# Shaping a minibinder against kinase-associated lipoprotein B

A phenylalanine in a surface loop is the most distinctive residue of this site on kinase-associated lipoprotein B from Mammaliicoccus. It shares the site with prolines, glutamines and several lysines and arginines.

The target sequence, possibly one domain of the protein: MLYQFPHKTGQYVVEIIDEKGEEKLIQVLAVLKHPRQGDIHNPNEVENVFFHERKALSKYEKRYTSPQFLKEYTLELPDYISSLKSALNELEDKMSKRDNAYSKEALKCIQQLKLDYERQYKTNF

The starting 69-residue minibinder: QRRRERFLRLIAQEAAAKNSPEYKALFKLNFEDDDDDDLDQYIVIAMELAAEEGNRELFEALSEIFKEQ

The predicted pose of the binder on its target:
């Protein structure tokens, strides 16, 4: 059974692989939404915040979570790398449509992420 | 849209009632961005805040919105 896992560092397709008490051990299978760049507590701001890159969770990365944070996922499971490319491109498109200091810094992070992902996965982003 | 409006109403009430900078920031982000694609992410962040505060009533109300289709 597949689930959607919305998380402060992105949104993912996951599966439950184990249980610990009331928590579920989930593992990441695909990326639905790439993490926003910068600090989530100071959104759309660059002043007086530490602004750095945020990578999506890797395939098979594991987390414990309450089942209350999971929703069923009934669509086909996309390929992990394909889903990562699509999610990053969608974030890039959103930032490109904005004209402010935050979006310009986010786009710099996204360009660097493309290079990092290309090196890690040995494919173009 | 109905989920987004209910979520924003709950968050605005909490921000006002507790003068909470965390709920005020979350409301401002949702209101200014008008991006329903991230709504579930914002709801989950609010659910985590409510859980940390022991605010079961708010947590359960947010969970109902999160589980709606």
């Amino acid at each position: 059974m597949l689930y959607q896992f919305p998380h402060k560092t992105g949104q993912y397709v996951v599966e439950i692989i184990d249980e610990k008490g009331e928590e579920k051990l989930i593992q990441v299978l695909a990326v639905l939404k790439h993490p926003r760049q910068g600090d989530i507590h100071n959104p759309n701001e660059v002043e007086n915040v530490f602004f750095h890159e945020r990578k999506a969770l890797s395939k098979y990365e594991k987390r414990y979570t309450s089942p209350q944070f999971l929703k069923e996922y009934t669509l086909e499971l996309p390929d992990y790398i394909s889903s990562l490319k699509s999610a990053l491109n969608e974030l890039e498109d959103k930032m490109s449509k904005r004209d402010n200091a935050y979006s310009k810094e986010a786009l710099k992070c996204i360009q660097q992420l493309k290079l990092d992902y290309e090196r890690q996965y040995k494919t173009n982003f | 849209q109905r989920r987004r409006e209910r979520f924003l109403r709950l968050i605005a009430q909490e921000a006002a009632a507790k003068n909470s900078p965390e709920y005020k920031a979350l409301f401002k982000l949702n209101f200014e961005d008008d991006d329903d694609d991230d709504l579930d992410q914002y709801i989950v962040i609010a659910m985590e805040l409510a859980a940390e505060e022991g605010n079961r009533e708010l947590f359960e109300a947010l969970s109902e919105i999160f589980k709606e289709q």

Every structure and effect on binding described here came from computation, and none from experiment.

In the starting model, binder helices 3 and 4 gathered around that phenylalanine, target F69, while aspartates in and just before helix 3 faced target R36, K94 and R98. Each variant added one mutation to the parent sequence, meaning the best design up to that point.

## 1. R3E

Binder R3, in helix 1, lay close to the like charge of target K71. With R3E, the predicted complex seemed more loosely bound, and arginine stayed. The glutamate found no stable partner on the target. Removing a repulsion would ordinarily help, so the contacts did not explain this result.

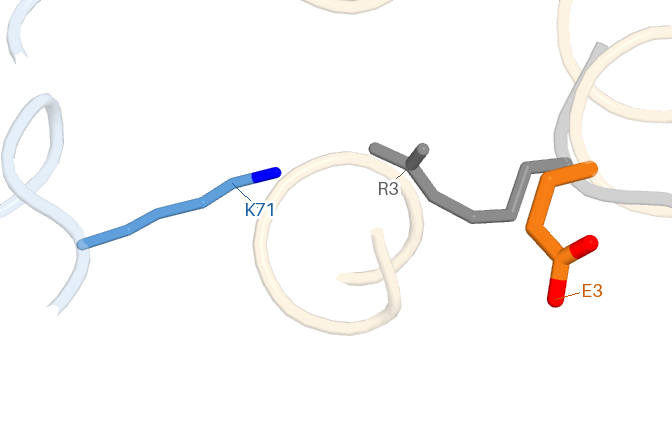
R3E beside target K71, with the old side chain in gray, the new one in orange and the target in blue. Each close-up shows one of several predicted models, with close polar atoms joined by dashes; the description keeps to bonds found in a majority of the models.

## 2. D40G

Binder D40, in helix 3, rested against target P6 and formed a salt bridge with K71. Judged against the parent sequence, the D40G variant's modelled hold was looser, and it was discarded. Glycine kept neither contact. Their loss probably mattered, as may glycine's tendency to destabilize a helix.

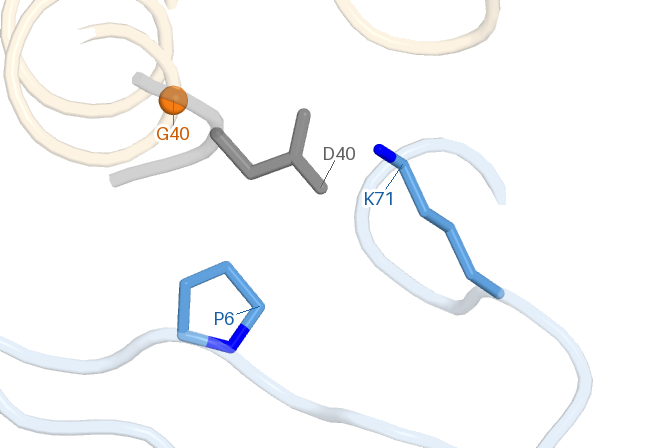
D40G with target P6 and K71.

## 3. K67S

Binder K67, in helix 4, lay against target Q68 and hydrogen-bonded to the backbone of L70. With K67S in the binder, predicted binding worsened, so lysine remained. Serine made no lasting contact, probably being too short to reach. Elsewhere, binder L29 met target N44 and binder Q41 bonded to target Q11, but binder E48 left target F69.

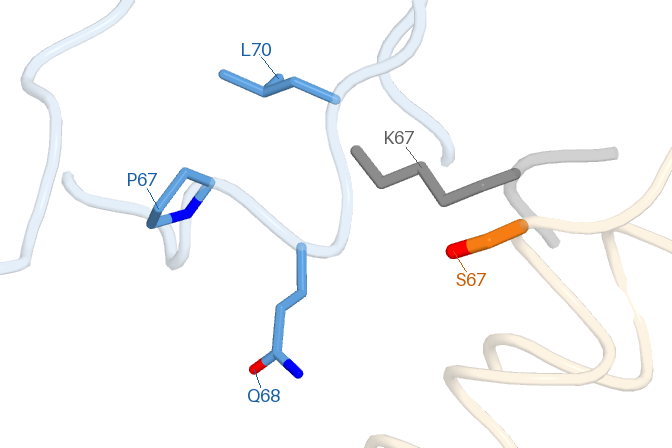
K67S with target P67, Q68 and L70.

## 4. F66W

Binder F66, in helix 4, nestled against target P6, F69 and K71, with a backbone hydrogen bond to K71. Taken on its own, F66W appeared to favor binding in the model, and it entered the parent sequence.

Tryptophan kept the same partners, and its larger ring plausibly covered them more fully. Binder D37 now leaned on target K33 and binder E60 hydrogen-bonded to target Q68, although binder D40 lost its salt bridge to target K71.

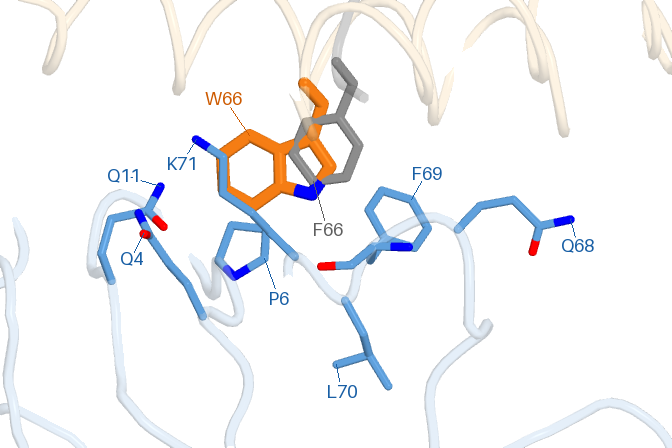
F66W among target residues including Q4, P6, F69 and K71.

## 5. E32K

In the new parent, binder E32 of helix 2 touched target R98 and formed a salt bridge with it. E32K moved predicted binding in neither direction and was not retained. Lysine had no persistent target contact, which suggested that this salt bridge had contributed little overall.

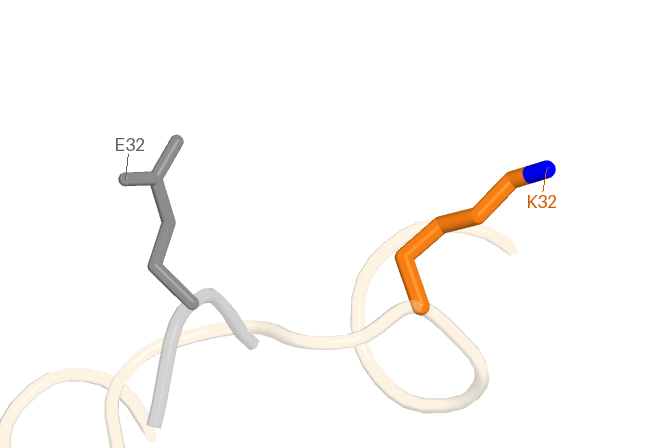
E32K, with the old binder laid onto the new pose and no target residue near enough to draw.

## 6. S63D

Binder S63, in helix 4, sat against target Q68 and hydrogen-bonded to its backbone. With S63D, the computed complex seemed far more loosely bound, and serine was kept. The variant could not be placed reliably on the target, so its contacts were unknown. A larger, charged group probably could not replace a small hydroxyl so near the target backbone.

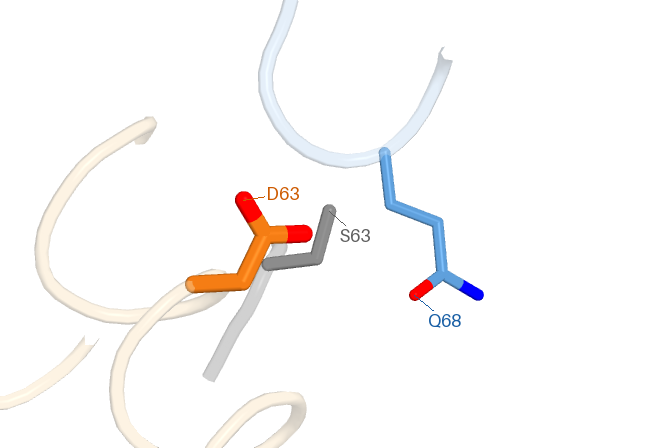
S63D with target Q68.

## 7. M47L

Binder M47, in helix 3, pressed against target Q68 and F69. Compared with the parent sequence, the M47L variant had a much looser predicted hold and was dropped.

Leucine reached only target F69. Binder I45 gained contact with target T9, but binder Q41 lost it, and binder S63 no longer rested on target Q68. Although both side chains are hydrophobic, branched leucine probably could not follow the path of the longer, flexible methionine.

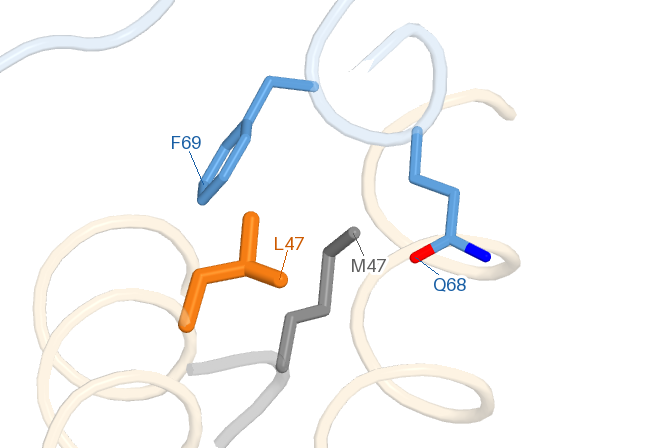
M47L with target Q68 and F69.

## 8. K67E

K67E reversed the charge of binder K67, which lay along target Q68 in this parent. The computed verdict was that binding worsened greatly, and lysine again remained. No dependable bound arrangement emerged. Glutamate cannot donate hydrogen bonds to backbone carbonyls as lysine can, so it was probably a poor match for this target loop.

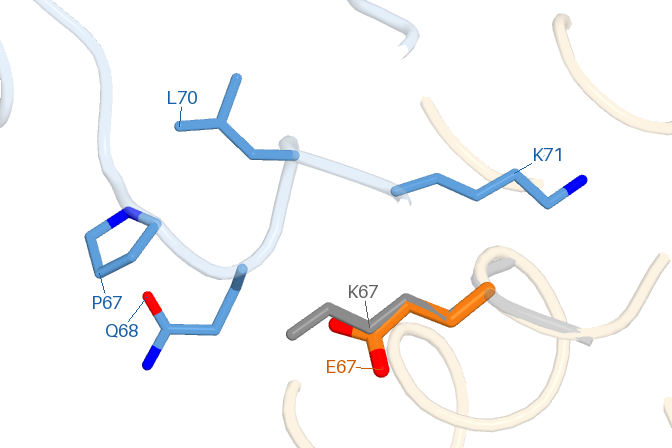
K67E laid onto the earlier design's pose, with target P67, Q68, L70 and K71.

## 9. S63M

S63M placed a long, nonpolar side chain where binder S63 touched target Q68 and bonded to its backbone. By itself, the mutation was predicted to disfavor binding strongly, and it was rejected. The model gave no trustworthy placement. Since aspartate and methionine both fared badly, the position probably required serine's small size, its hydroxyl, or both.

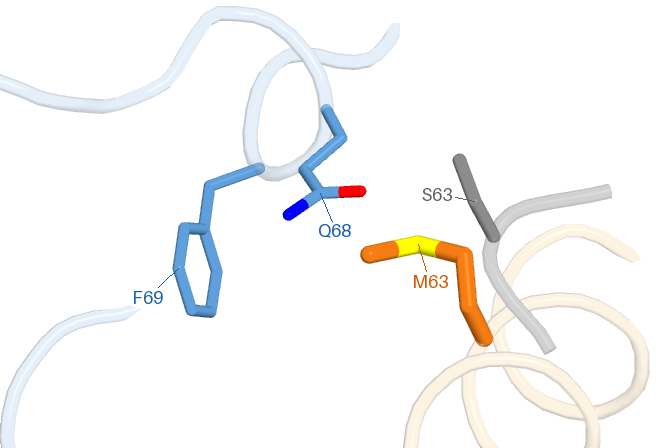
S63M with target Q68 and F69.

## 10. Q41D

Binder Q41, in helix 3, rested on target T9. With Q41D, predicted binding moved upward, and the mutation joined F66W in the parent sequence.

Aspartate still touched target T9, lay against R36, and formed salt bridges with K33 and R36. Binder D37 gained a backbone hydrogen bond to target K33 and a salt bridge to K94, binder Y42 met target P43, and binder R3 was no longer near target K71. A negative charge probably suited this basic patch better than a neutral amide.

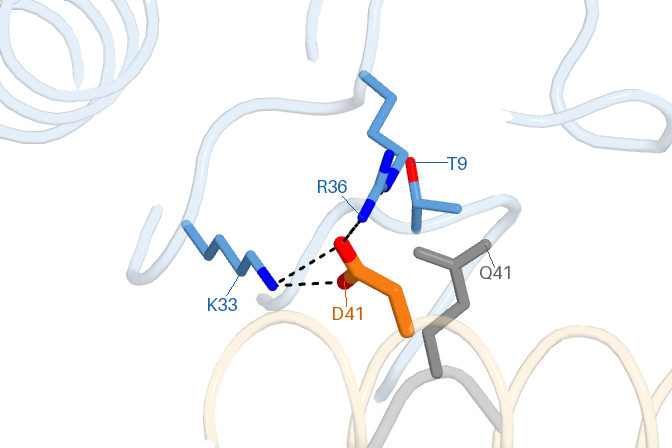
Q41D with target T9, K33 and R36.

## 11. D33G

Binder D33, in the loop before helix 3, made a backbone hydrogen bond to target R98. With D33G, the modelled complex seemed just as tightly bound, and the parent stood. Glycine held no regular contact, and binder D37 lost its packing against target K33 and its salt bridges to K33 and K94. Binder D35 paired with target R98, perhaps compensating.

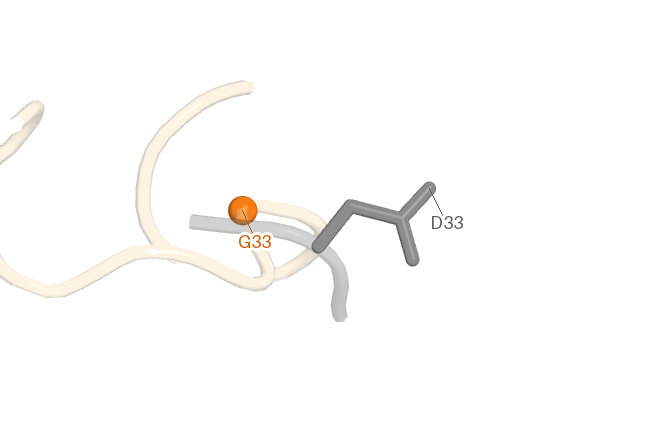
D33G, with no target residue near enough to draw.

## 12. F59Y

Binder F59, in helix 4, lay against target Q68 and F69. The F59Y variant's predicted hold was neither firmer nor looser than the parent's, and it was not carried forward. Tyrosine touched only target Q68. Binder E60 settled against that residue too, while binder K67 shifted from it to target K71. These gains and losses may have cancelled.

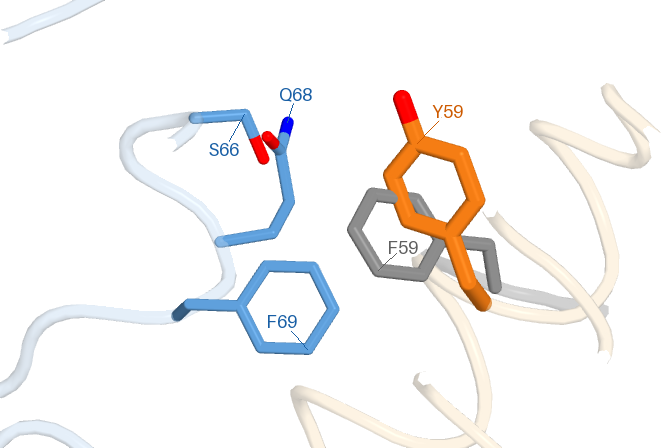
F59Y with target S66, Q68 and F69.

## 13. K67R

Binder K67 now hydrogen-bonded to the backbones of target P67 and L70 and leaned on Q68. With K67R, computed binding worsened, leaving the parent unchanged.

Arginine bonded to the backbones of target P67, Q68 and L70, but binder S63 lost its own bond to target Q68. Binder D37 also lost its packing and salt bridge with target K33, while binder D35 paired with target R98. The bulkier arginine may have competed with the serine, so positive charge alone seemed insufficient.

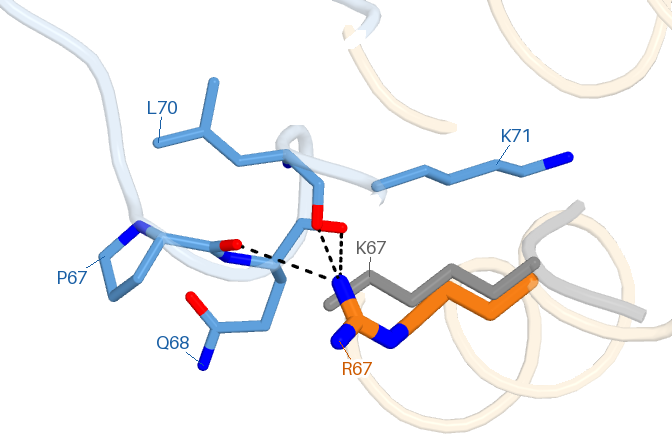
K67R with target P67, Q68, L70 and K71.

## 14. D35N

Binder D35, a loop residue, formed a salt bridge with target K94. Taken alone, D35N appeared neutral for predicted binding and was not adopted. Asparagine only grazed target R98, and binder D37 lost its contacts with target K33. The contacts did not explain why these losses cost so little.

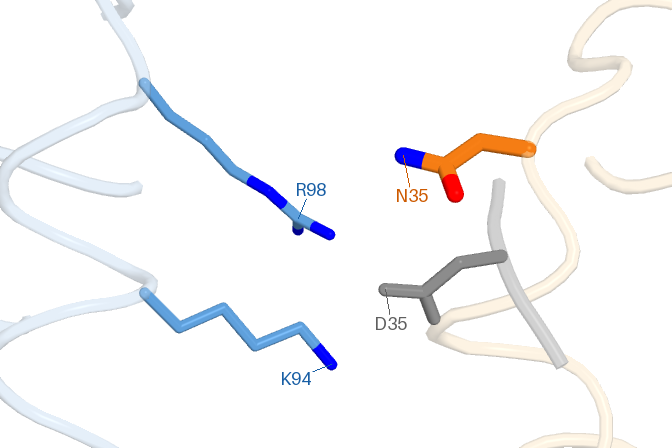
D35N with target K94 and R98.

## 15. V44L

Binder V44, in helix 3, sat against target P6. V44L sent predicted binding sharply downward, and valine stayed. Leucine touched the same proline, so the contacts alone did not account for the drop. One possibility was that the longer side chain crowded a space that valine already filled.

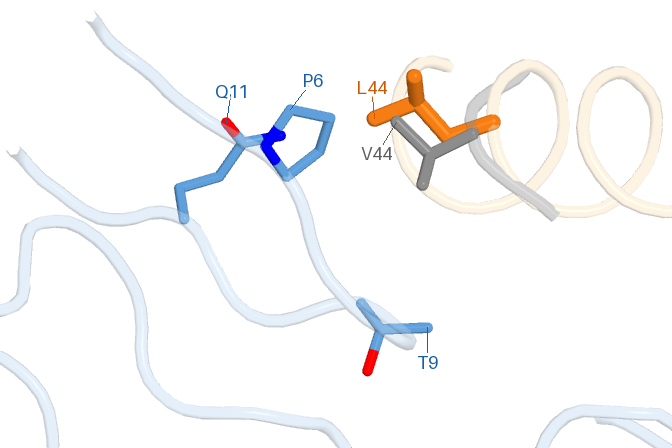
V44L with target P6, T9 and Q11.

## 16. F59L

F59L removed the aromatic ring with which binder F59 met target Q68 and F69. With this mutation, the predicted complex seemed more tightly bound, and the variant became the parent sequence.

Leucine kept both partners. Binder D35 gained a salt bridge to target R98, and binder K67 shifted its packing from target Q68 to K71. Given that tyrosine had made little difference, a smaller aliphatic group may have fitted more comfortably than either ring.

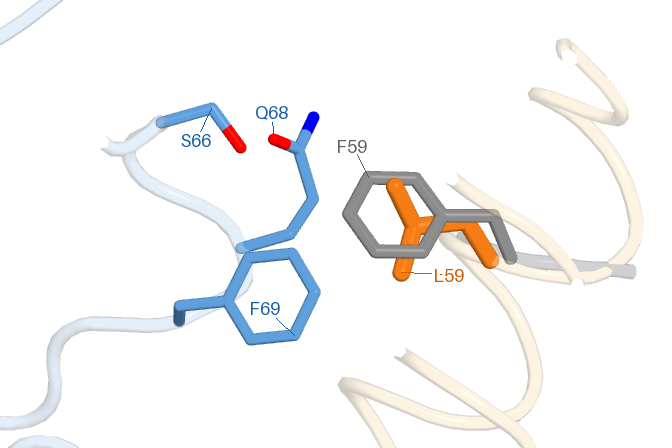
F59L with target S66, Q68 and F69.

## The resulting design

The best design carried F66W, Q41D and F59L. Its predicted binding was far better than that of the starting design, and its interface was modelled with confidence.

Its sequence: QRRRERFLRLIAQEAAAKNSPEYKALFKLNFEDDDDDDLDDYIVIAMELAAEEGNRELLEALSEIWKEQ

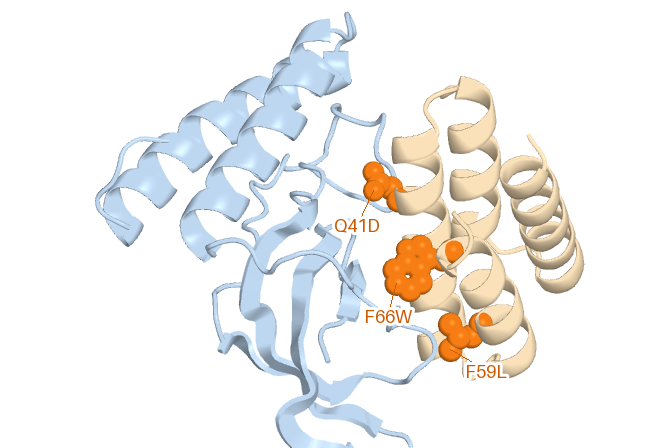
The whole final complex, with the target in pale blue, the binder in pale orange and the side chains that differ from the start as orange spheres.

## What this target wants from a binder

Around target P6 and F69, the predictions favored hydrophobic side chains of particular shapes: tryptophan at binder position 66, leucine at 59, methionine at 47 and valine at 44. Size offered no general rule, since a larger residue helped at 66 and a smaller one at 59. Leucine at 44 or 47 was strongly disfavored, however conservative it looked.

Along the target backbone from P67 to L70, the predictions favored hydrogen-bond donors of suitable reach, namely serine at binder position 63 and lysine at 67. They argued against aspartate or methionine at 63, and against serine, arginine and especially glutamate at 67.

Opposite target K33, R36, K94 and R98, the favored design presented aspartates at binder positions 35, 37, 38 and 41. The benefit at 41 was isolated by a variant, whereas 37 and 38 were never mutated, and the acids at 32, 33 and 35 could each be replaced with little predicted effect. Elsewhere in the binder, the predictions favored keeping R3 over glutamate and D40 over glycine.